# Designing a minibinder for a Fictibacillus transmembrane secretion effector

The target is a transmembrane secretion effector from Fictibacillus.

Target sequence: MNDKITVFIEYKVNSDRVGQYEKYMKKVLAALKKDGVSTPVWMKAIDQDFLYVECFDVSDPQAYISIKEKRLSTDHSVYGALEQMISGGLSKLHCWAFQKKGEEAF

Starting binder sequence: HLTEEELVARLKAWAEENFPNAELEGGEVAELAGHMKRAIRLYENSTDPRAREMLAKAIYLMEQYLREQLQ

Backbone model:
Amino acid sequence: MNDKITVFIEYKVNSDRVGQYEKYMKKVLAALKKDGVSTPVWMKAIDQDFLYVECFDVSDPQAYISIKEKRLSTDHSVYGALEQMISGGLSKLHCWAFQKKGEEAF
Amino acid sequence: HLTEEELVARLKAWAEENFPNAELEGGEVAELAGHMKRAIRLYENSTDPRAREMLAKAIYLMEQYLREQLQ
């Protein structure tokens, strides 16, 4: 069975920090890979200013709980720096996770 | 047996019918419906097959969750 958890992350970046944020995300994506996310997807919305989305799979609910806690922690050595770049801080990083309940095309 | 694009088009129609005002309403269900609608627009504007595949998966799973909330 396919037990993976699909994670969807969405937030806005401060308009004066977009360049800093986009350069910094290379470190964030590398840290995600070290935390077990092999192929994170990172996108910028083109019809809504400063809106970014990350989407990826994790192996199980405990992996999700762990990654979510790290992503929301201002004390994390890599992810915490996003607190100053995200509009409203990490409390405005919206994070949803879903697990497939049966066999489907996806 | 739907293609990815056909699936997302159906999910878009469903979201527009069931949550026309999602971004104007408070609450967890309306918030997720808003995320679903934005993810659909990202899908429509992306040319990267890998990003599109992941978005379609996320959109599909969001719809399944939202259907359960409507029951």

Every structure and outcome here is a computed prediction, and none rests on a measurement.

## Variant 1

Q: In the starting binder, the first reference, Leu32 touches target Trp96 and Phe98, Met54 touches target Val41, Cys55 and Phe56, and Lys57 pairs with target Asp57. What do Leu32Arg, Met54Gln and Lys57Arg do?

A: The variant ranks about the same, so the reference stays. Arg32 loses Phe98, Gln54 adds a hydrogen bond to Asp57, and Arg57 keeps the salt bridge. Gains and losses may cancel.

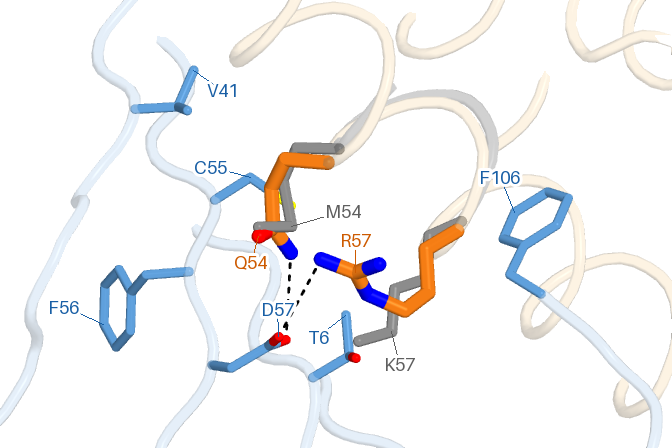
Met54Gln and Lys57Arg near target Cys55, Phe56 and Asp57, with old side chains gray, new ones orange and target residues blue. These views use one predicted model apiece and draw its polar contacts as dashes; a bond that most other predictions lack is treated as absent in the text.

## Variant 2

Q: Binder Lys57 and Glu68 form salt bridges with target Asp57 and Lys101, and Tyr65 rests on target Phe98. How do Lys57His, Tyr65Ile and Glu68Trp fare?

A: They rank far worse, with no reliable binding position. Mostly neutral histidine and uncharged tryptophan probably forfeit both salt bridges.

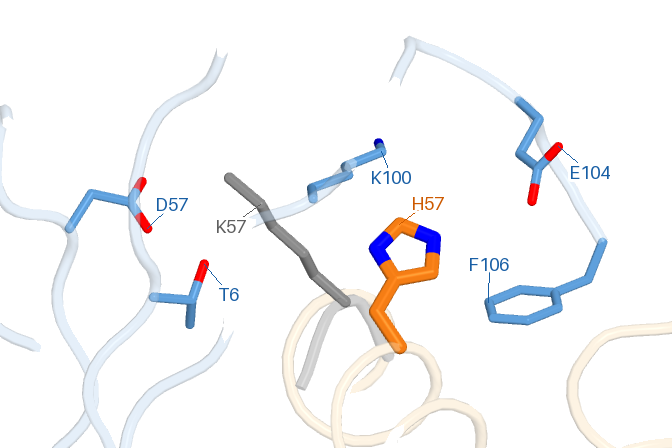
Lys57His near target Thr6, Asp57 and Phe106.

## Variant 3

Q: Binder Arg41 pairs with target Asp47, Leu42 touches target Ala45 and Val53, Asn45 target Ile46, and Ala51 target Met43. What follows from Arg41Lys, Leu42Asp, Asn45Asp and Ala51Ile?

A: The calculation strongly disfavors them and leaves the complex uncertain. Two new carboxylates near Asp47, one replacing a hydrophobic contact, are a plausible cause.

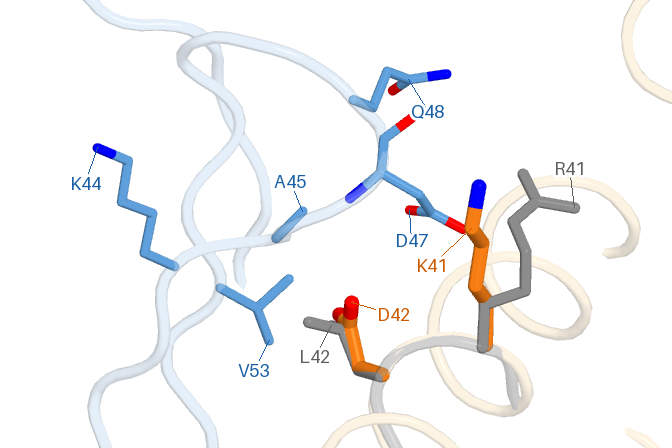
Leu42Asp and Arg41Lys overlaid on the reference pose, near target Ala45, Asp47 and Val53.

## Variant 4

Q: Binder Glu28 and Leu32 touch target Trp96, Arg38 pairs with target Glu10, and Leu55 meets target Met43. What about Glu28Pro, Leu32Tyr, Arg38Ile and Leu55Tyr?

A: This variant ranks far worse and cannot be placed reliably. Isoleucine cannot keep the salt bridge, proline may disturb helix 2, and the tyrosines may crowd the interface.

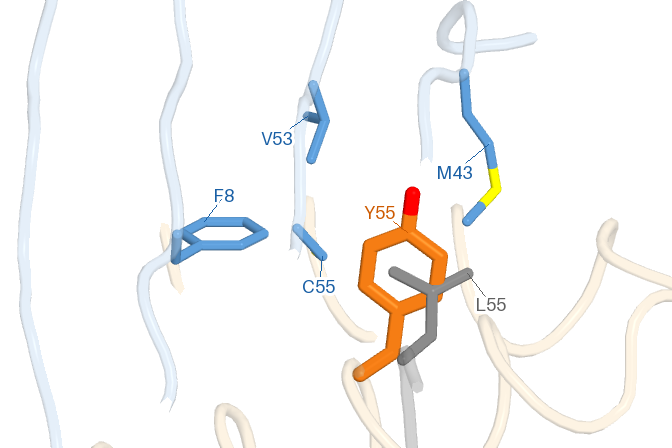
Leu55Tyr near target Phe8, Met43 and Val53.

## Variant 5

Q: Glu28, in the binder's second helix, lies against target Trp96. What does Glu28Leu do alone?

A: It ranks worse. Leu28 still touches Trp96, and binder His35 gains a hydrogen bond to that residue, so the contacts do not explain the decline.

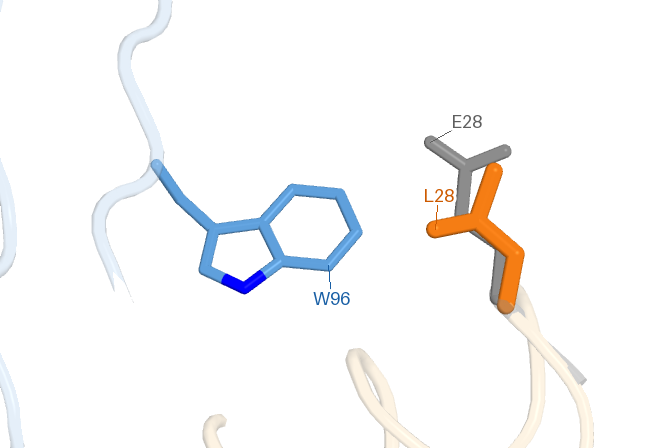
Glu28Leu beside target Trp96.

## Variant 6

Q: Binder Arg38 and Lys57 pair with target Glu10 and Asp57, while Leu61 and Tyr65 both touch target Phe98. How do Arg38Gln, Lys57Ala, Leu61Met and Tyr65Leu compare?

A: They are heavily disfavored, and no dependable complex emerges. Removing the positive partners of two target carboxylates is a likely contributor.

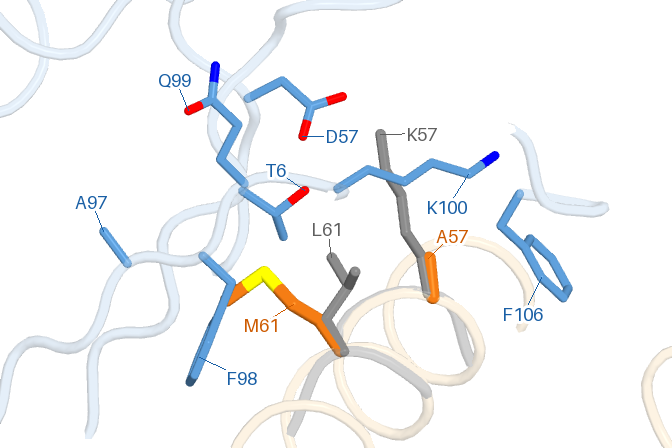
Leu61Met and Lys57Ala overlaid on the reference pose, near target Thr6, Asp57 and Phe98.

## Variant 7

Q: Met62, in the binder's third helix, sits against target Phe8 and Phe98. What is the effect of Met62Asp?

A: This single substitution ranks far worse and leaves the binder's placement unresolved. Aspartate probably buries a charge beside aromatic rings that cannot make up for its lost water.

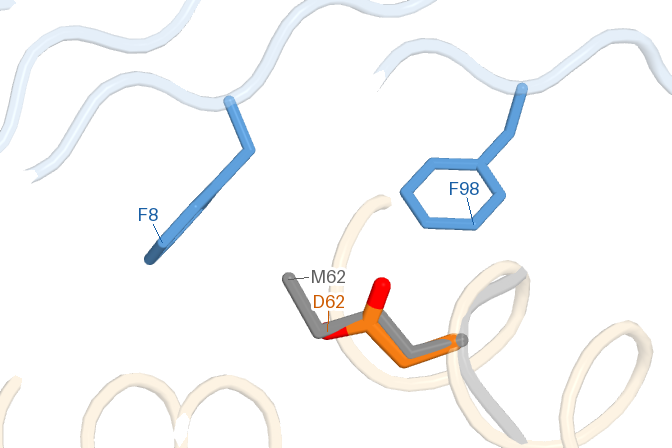
Met62Asp overlaid on the reference pose, near target Phe8 and Phe98.

## Variant 8

Q: Binder Leu7 touches target Phe106, Leu42 target Ala45 and Val53, Lys57 target Asp57, and Met62 target Phe8 and Phe98. What comes of Leu7Arg, Leu42Tyr, Lys57Arg and Met62Leu?

A: The result ranks far worse, without a trustworthy complex. Lys57Arg is tolerated in variant 1, so suspicion falls on the three altered hydrophobic contacts.

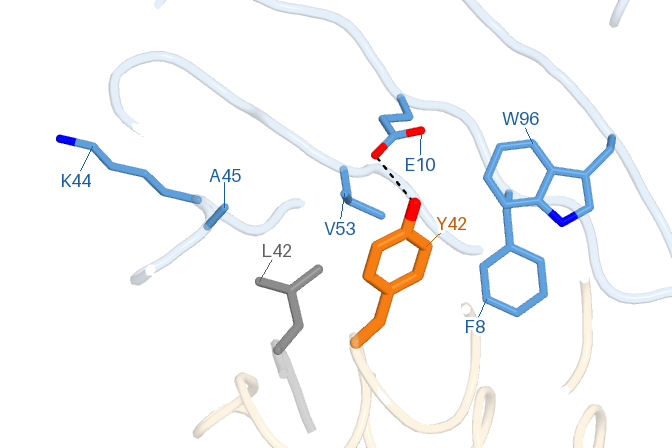
Leu42Tyr near target Phe8, Ala45 and Val53.

## Variant 9

Q: Binder Glu31 hydrogen-bonds to target His94, while Asn45, Leu55 and Lys57 meet target Ile46, Met43 and Asp57, respectively. How do Glu31Phe, Asn45Trp, Leu55Val and Lys57Leu rank?

A: Far worse, and the binding geometry is uncertain. The hydrophobic replacements cannot keep the His94 hydrogen bond or the Asp57 salt bridge, which may account for part of the drop.

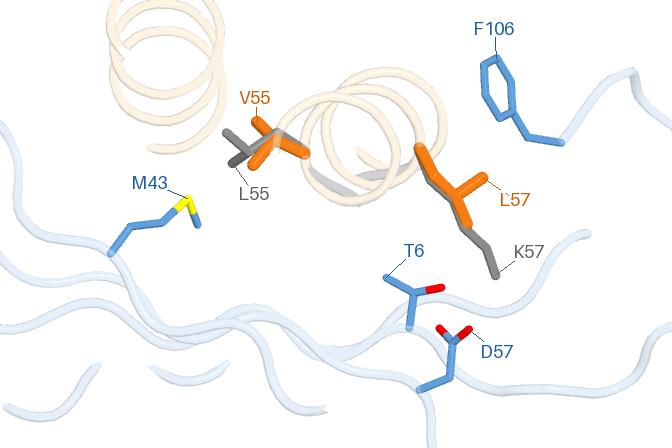
Lys57Leu and Leu55Val overlaid on the reference pose, near target Met43 and Asp57.

## Variant 10

Q: Binder Ala58, in helix 3, only grazes target Thr6, Phe8 and Cys55. What does Ala58Val do?

A: It ranks better and becomes the reference. Val58 packs against Phe8 and Cys55, so its two extra methyl groups probably fill spare room over the target's strands. This apparently outweighs binder Ala39 losing Phe8 and binder Lys57 approaching the like charge of target Lys4.

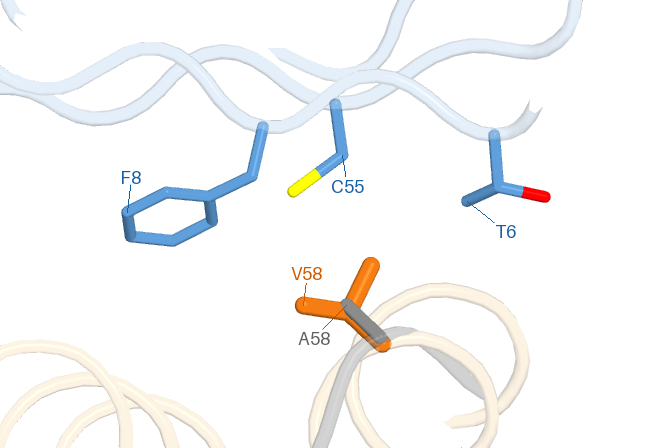
Ala58Val near target Thr6, Phe8 and Cys55.

## Variant 11

Q: Binder His35 touches target Phe8, His94 and Trp96 and hydrogen-bonds to target Glu10, whereas Glu63 and Gln64 make no lasting contact. What about His35Ser, Glu63Tyr and Gln64Glu?

A: The calculation favors the variant, and all three substitutions join the reference. Ser35 hydrogen-bonds to both Glu10 and Trp96. Binder Ala39 regains Phe8 and Arg38 reaches target Leu51, though Val58 and Tyr65 lose some packing. A small hydroxyl side chain may let helix 2 settle better, but its contribution is not isolated here.

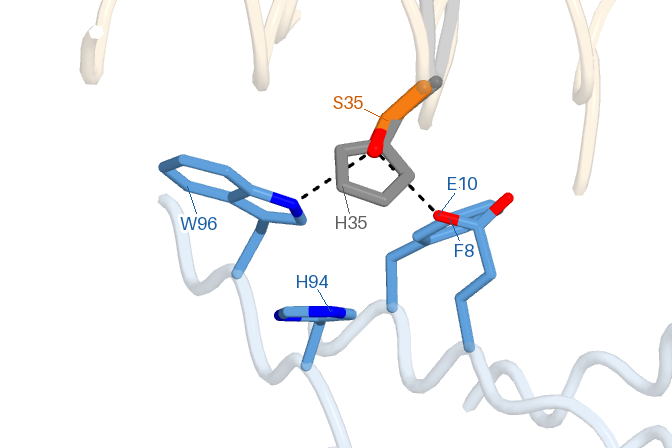
His35Ser near target Phe8, Glu10, His94 and Trp96.

## Variant 12

Q: Binder Arg38 pairs with target Glu10, Ala39 touches target Phe8, and Ala51 brushes target Val41 and Met43. How do Arg38Tyr, Ala39Phe and Ala51Val fare?

A: They rank far worse, yielding no reliable arrangement. Tyrosine lacks the charge for the salt bridge, and phenylalanine may not fit where alanine already reaches the target.

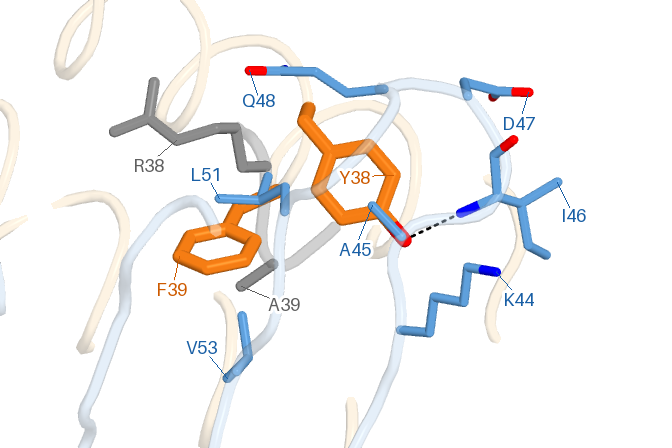
Arg38Tyr and Ala39Phe with target Asp47, Gln48, Leu51 and Val53.

## Variant 13

Q: Binder Leu32 touches target Trp96 and Phe98, while Glu16 in helix 1 and loop residues Ala22 and Gly26 have no consistent target contact. What do Glu16Gln, Ala22Pro, Gly26Pro and Leu32Met do?

A: Together they rank better and form the new reference. Met32 keeps both aromatic contacts, binder Met62 gains Trp96, and Arg41 adds a hydrogen bond to the backbone of target Asp47. The prolines may stiffen the loop, and flexible methionine may suit the rings, but the effects cannot be separated.

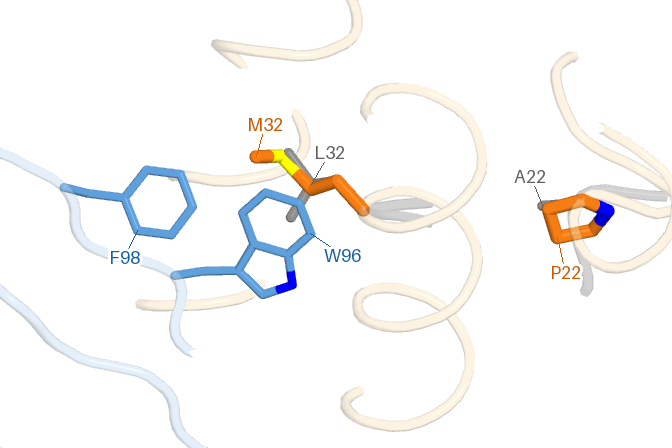
Leu32Met and Ala22Pro with target Trp96 and Phe98.

## Variant 14

Q: Binder Met32 touches target Trp96 and Phe98, Leu61 touches target Thr6 and Phe98, and Val29 has no stable target contact. What follows from Val29Thr, Met32Leu and Leu61Asn?

A: The variant is disfavored. Leu32 keeps both rings, but Asn61 loses Thr6. A polar amide probably suits this patch less well than leucine, although the other substitutions may contribute.

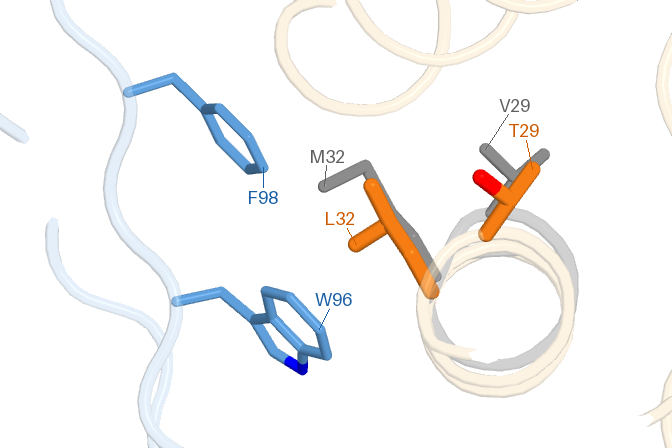
Met32Leu and Val29Thr with target Trp96 and Phe98.

## Variant 15

Q: Binder Glu28 rests on target Trp96, Ala51 skims target Val41 and Met43, and Tyr65 hardly reaches target Phe98. How do Glu28Gly, Ala51Tyr and Tyr65Ile compare?

A: They rank far worse. Tyr51 and Ile65 make fuller contact with those neighbors, but Gly28 nearly loses Trp96 and binder Lys57 loses target Thr6. Glycine may also destabilize helix 2, outweighing the added packing.

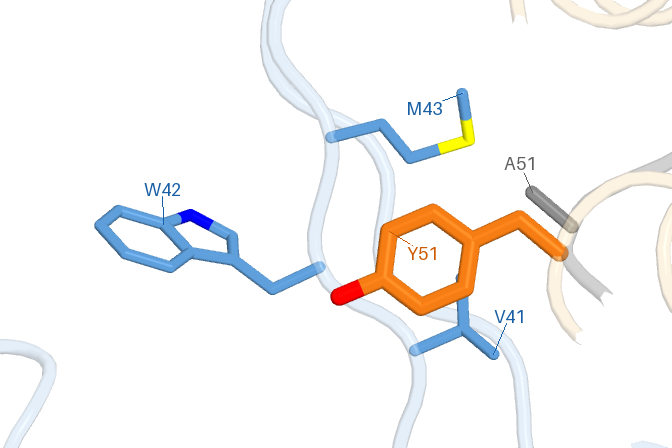
Ala51Tyr near target Val41, Trp42 and Met43.

## Variant 16

Q: Binder Glu31 touches target Trp96, Ala51 and Leu55 lie by target Met43, and Leu61 meets target Thr6 and Phe98. What about Glu31Asp, Ala51Leu, Leu55Lys and Leu61Val?

A: The calculation strongly disfavors them and finds no convincing placement. Lysine brings a charge to a hydrophobic contact, and the shorter residues at 31 and 61 may fall short of their partners.

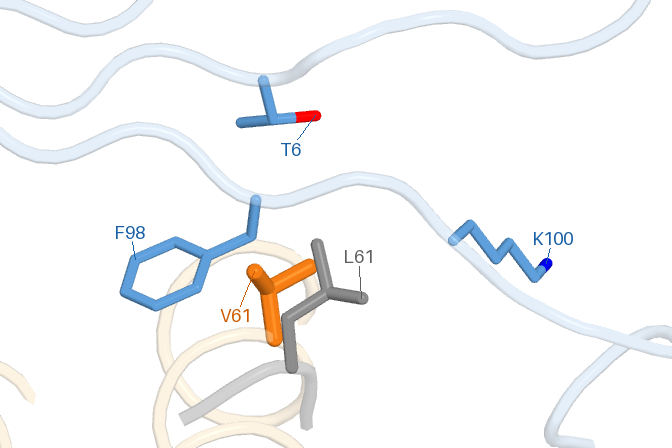
Leu61Val near target Thr6, Phe98 and Lys100.

## Variant 17

Q: Binder Arg41 pairs with target Asp47, Met54 touches target Cys55 and Phe56, Ala56 grazes target Phe106, and Leu61 meets target Thr6 and Phe98. How do Arg41Tyr, Met54Leu, Ala56Leu and Leu61Tyr rank?

A: They rank worse. Leu54 adds target Val41 and Leu56 packs against Phe106, but Tyr61 loses Thr6, and Tyr41 touches Asp47 without the salt bridge or backbone hydrogen bond. These losses may exceed the hydrophobic gains.

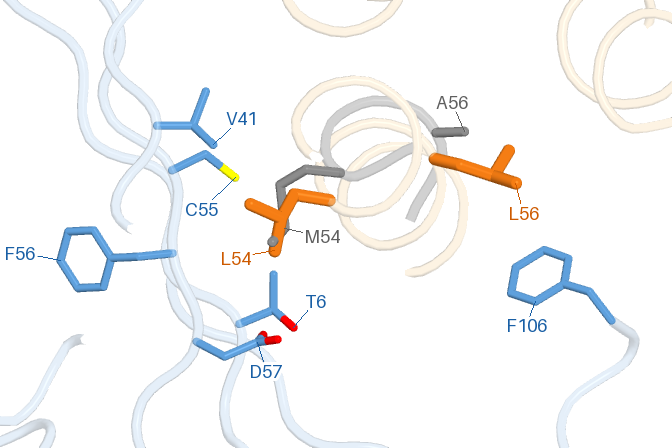
Met54Leu and Ala56Leu near target Val41, Cys55, Phe56 and Phe106.

## Variant 18

Q: Binder Ser35 hydrogen-bonds to target Glu10 and Trp96. What does Ser35Ala do?

A: It is disfavored. Ala35 touches Trp96 but makes neither hydrogen bond, and binder Glu28, Glu31 and Met62 lose contact with that ring. Only the hydroxyl is removed, which suggests that its bonds help organize the surrounding packing.

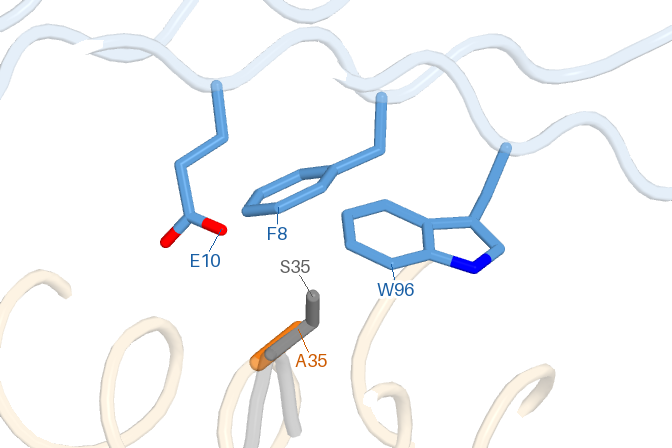
Ser35Ala near target Phe8, Glu10 and Trp96.

## Variant 19

Q: Binder Arg38 and Arg41 pair with target Glu10 and Asp47, and Leu55 touches target Met43. What comes of Arg38Glu, Arg41Gly and Leu55Phe?

A: The variant ranks far worse. Phe55 adds target Phe8, Val41 and Val53, but both salt bridges disappear. Extra packing apparently cannot offset that loss, possible repulsion between Glu38 and Glu10, and a glycine within the helix.

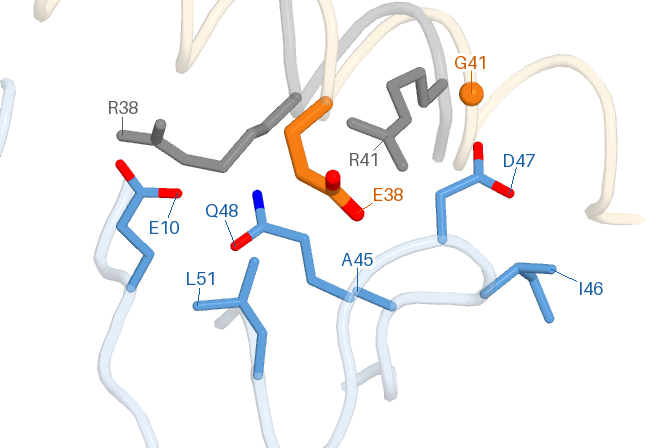
Arg38Glu and Arg41Gly near target Glu10, Asp47 and Leu51.

## What this target wants

The best design is variant 13, which carries Glu16Gln, Ala22Pro, Gly26Pro, Leu32Met, His35Ser, Ala58Val, Glu63Tyr and Gln64Glu. It ranks far better than the start, and its interface is predicted with confidence.

Final binder sequence: HLTEEELVARLKAWAQENFPNPELEPGEVAEMAGSMKRAIRLYENSTDPRAREMLAKVIYLMYEYLREQLQ

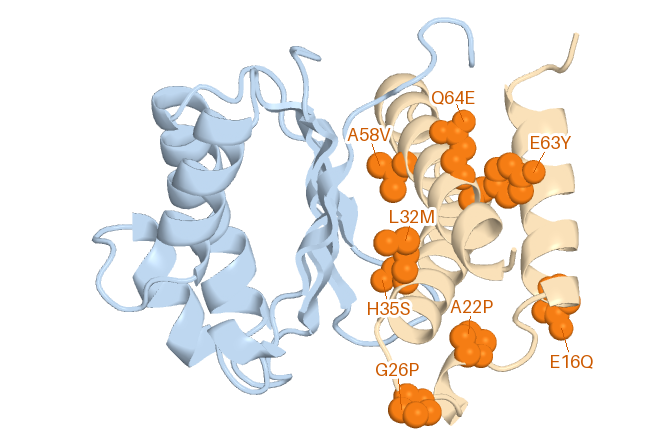
The final complex, with the target pale blue, the binder pale orange and side chains that differ from the start as orange spheres.

The predictions favor moderately sized hydrophobic side chains on helices 2 and 3, laid over the target's strands. Binder Met32, Val58, Leu61 and Met62 cover target Phe8, Trp96 and Phe98, while Leu42 and Leu55 meet target Val53 and Met43. Single substitutions support valine over alanine at 58 and methionine over aspartate at 62.

Around that core, they favor matched polar partners: Ser35 for target Glu10 and Trp96, and positive side chains at binder positions 38, 41 and 57 for target Glu10, Asp47 and Asp57. Glutamate is preferred to leucine at 28. Support for the positive charges and the loop prolines comes only from combined substitutions.

The predictions disfavor a negative charge at 62 and loss of the hydroxyl at 35. With less certainty about individual causes, they also argue against charges at 42 or 55, a bulky residue at 39, glycine in helix 2, and trading salt bridges for more hydrophobic contact.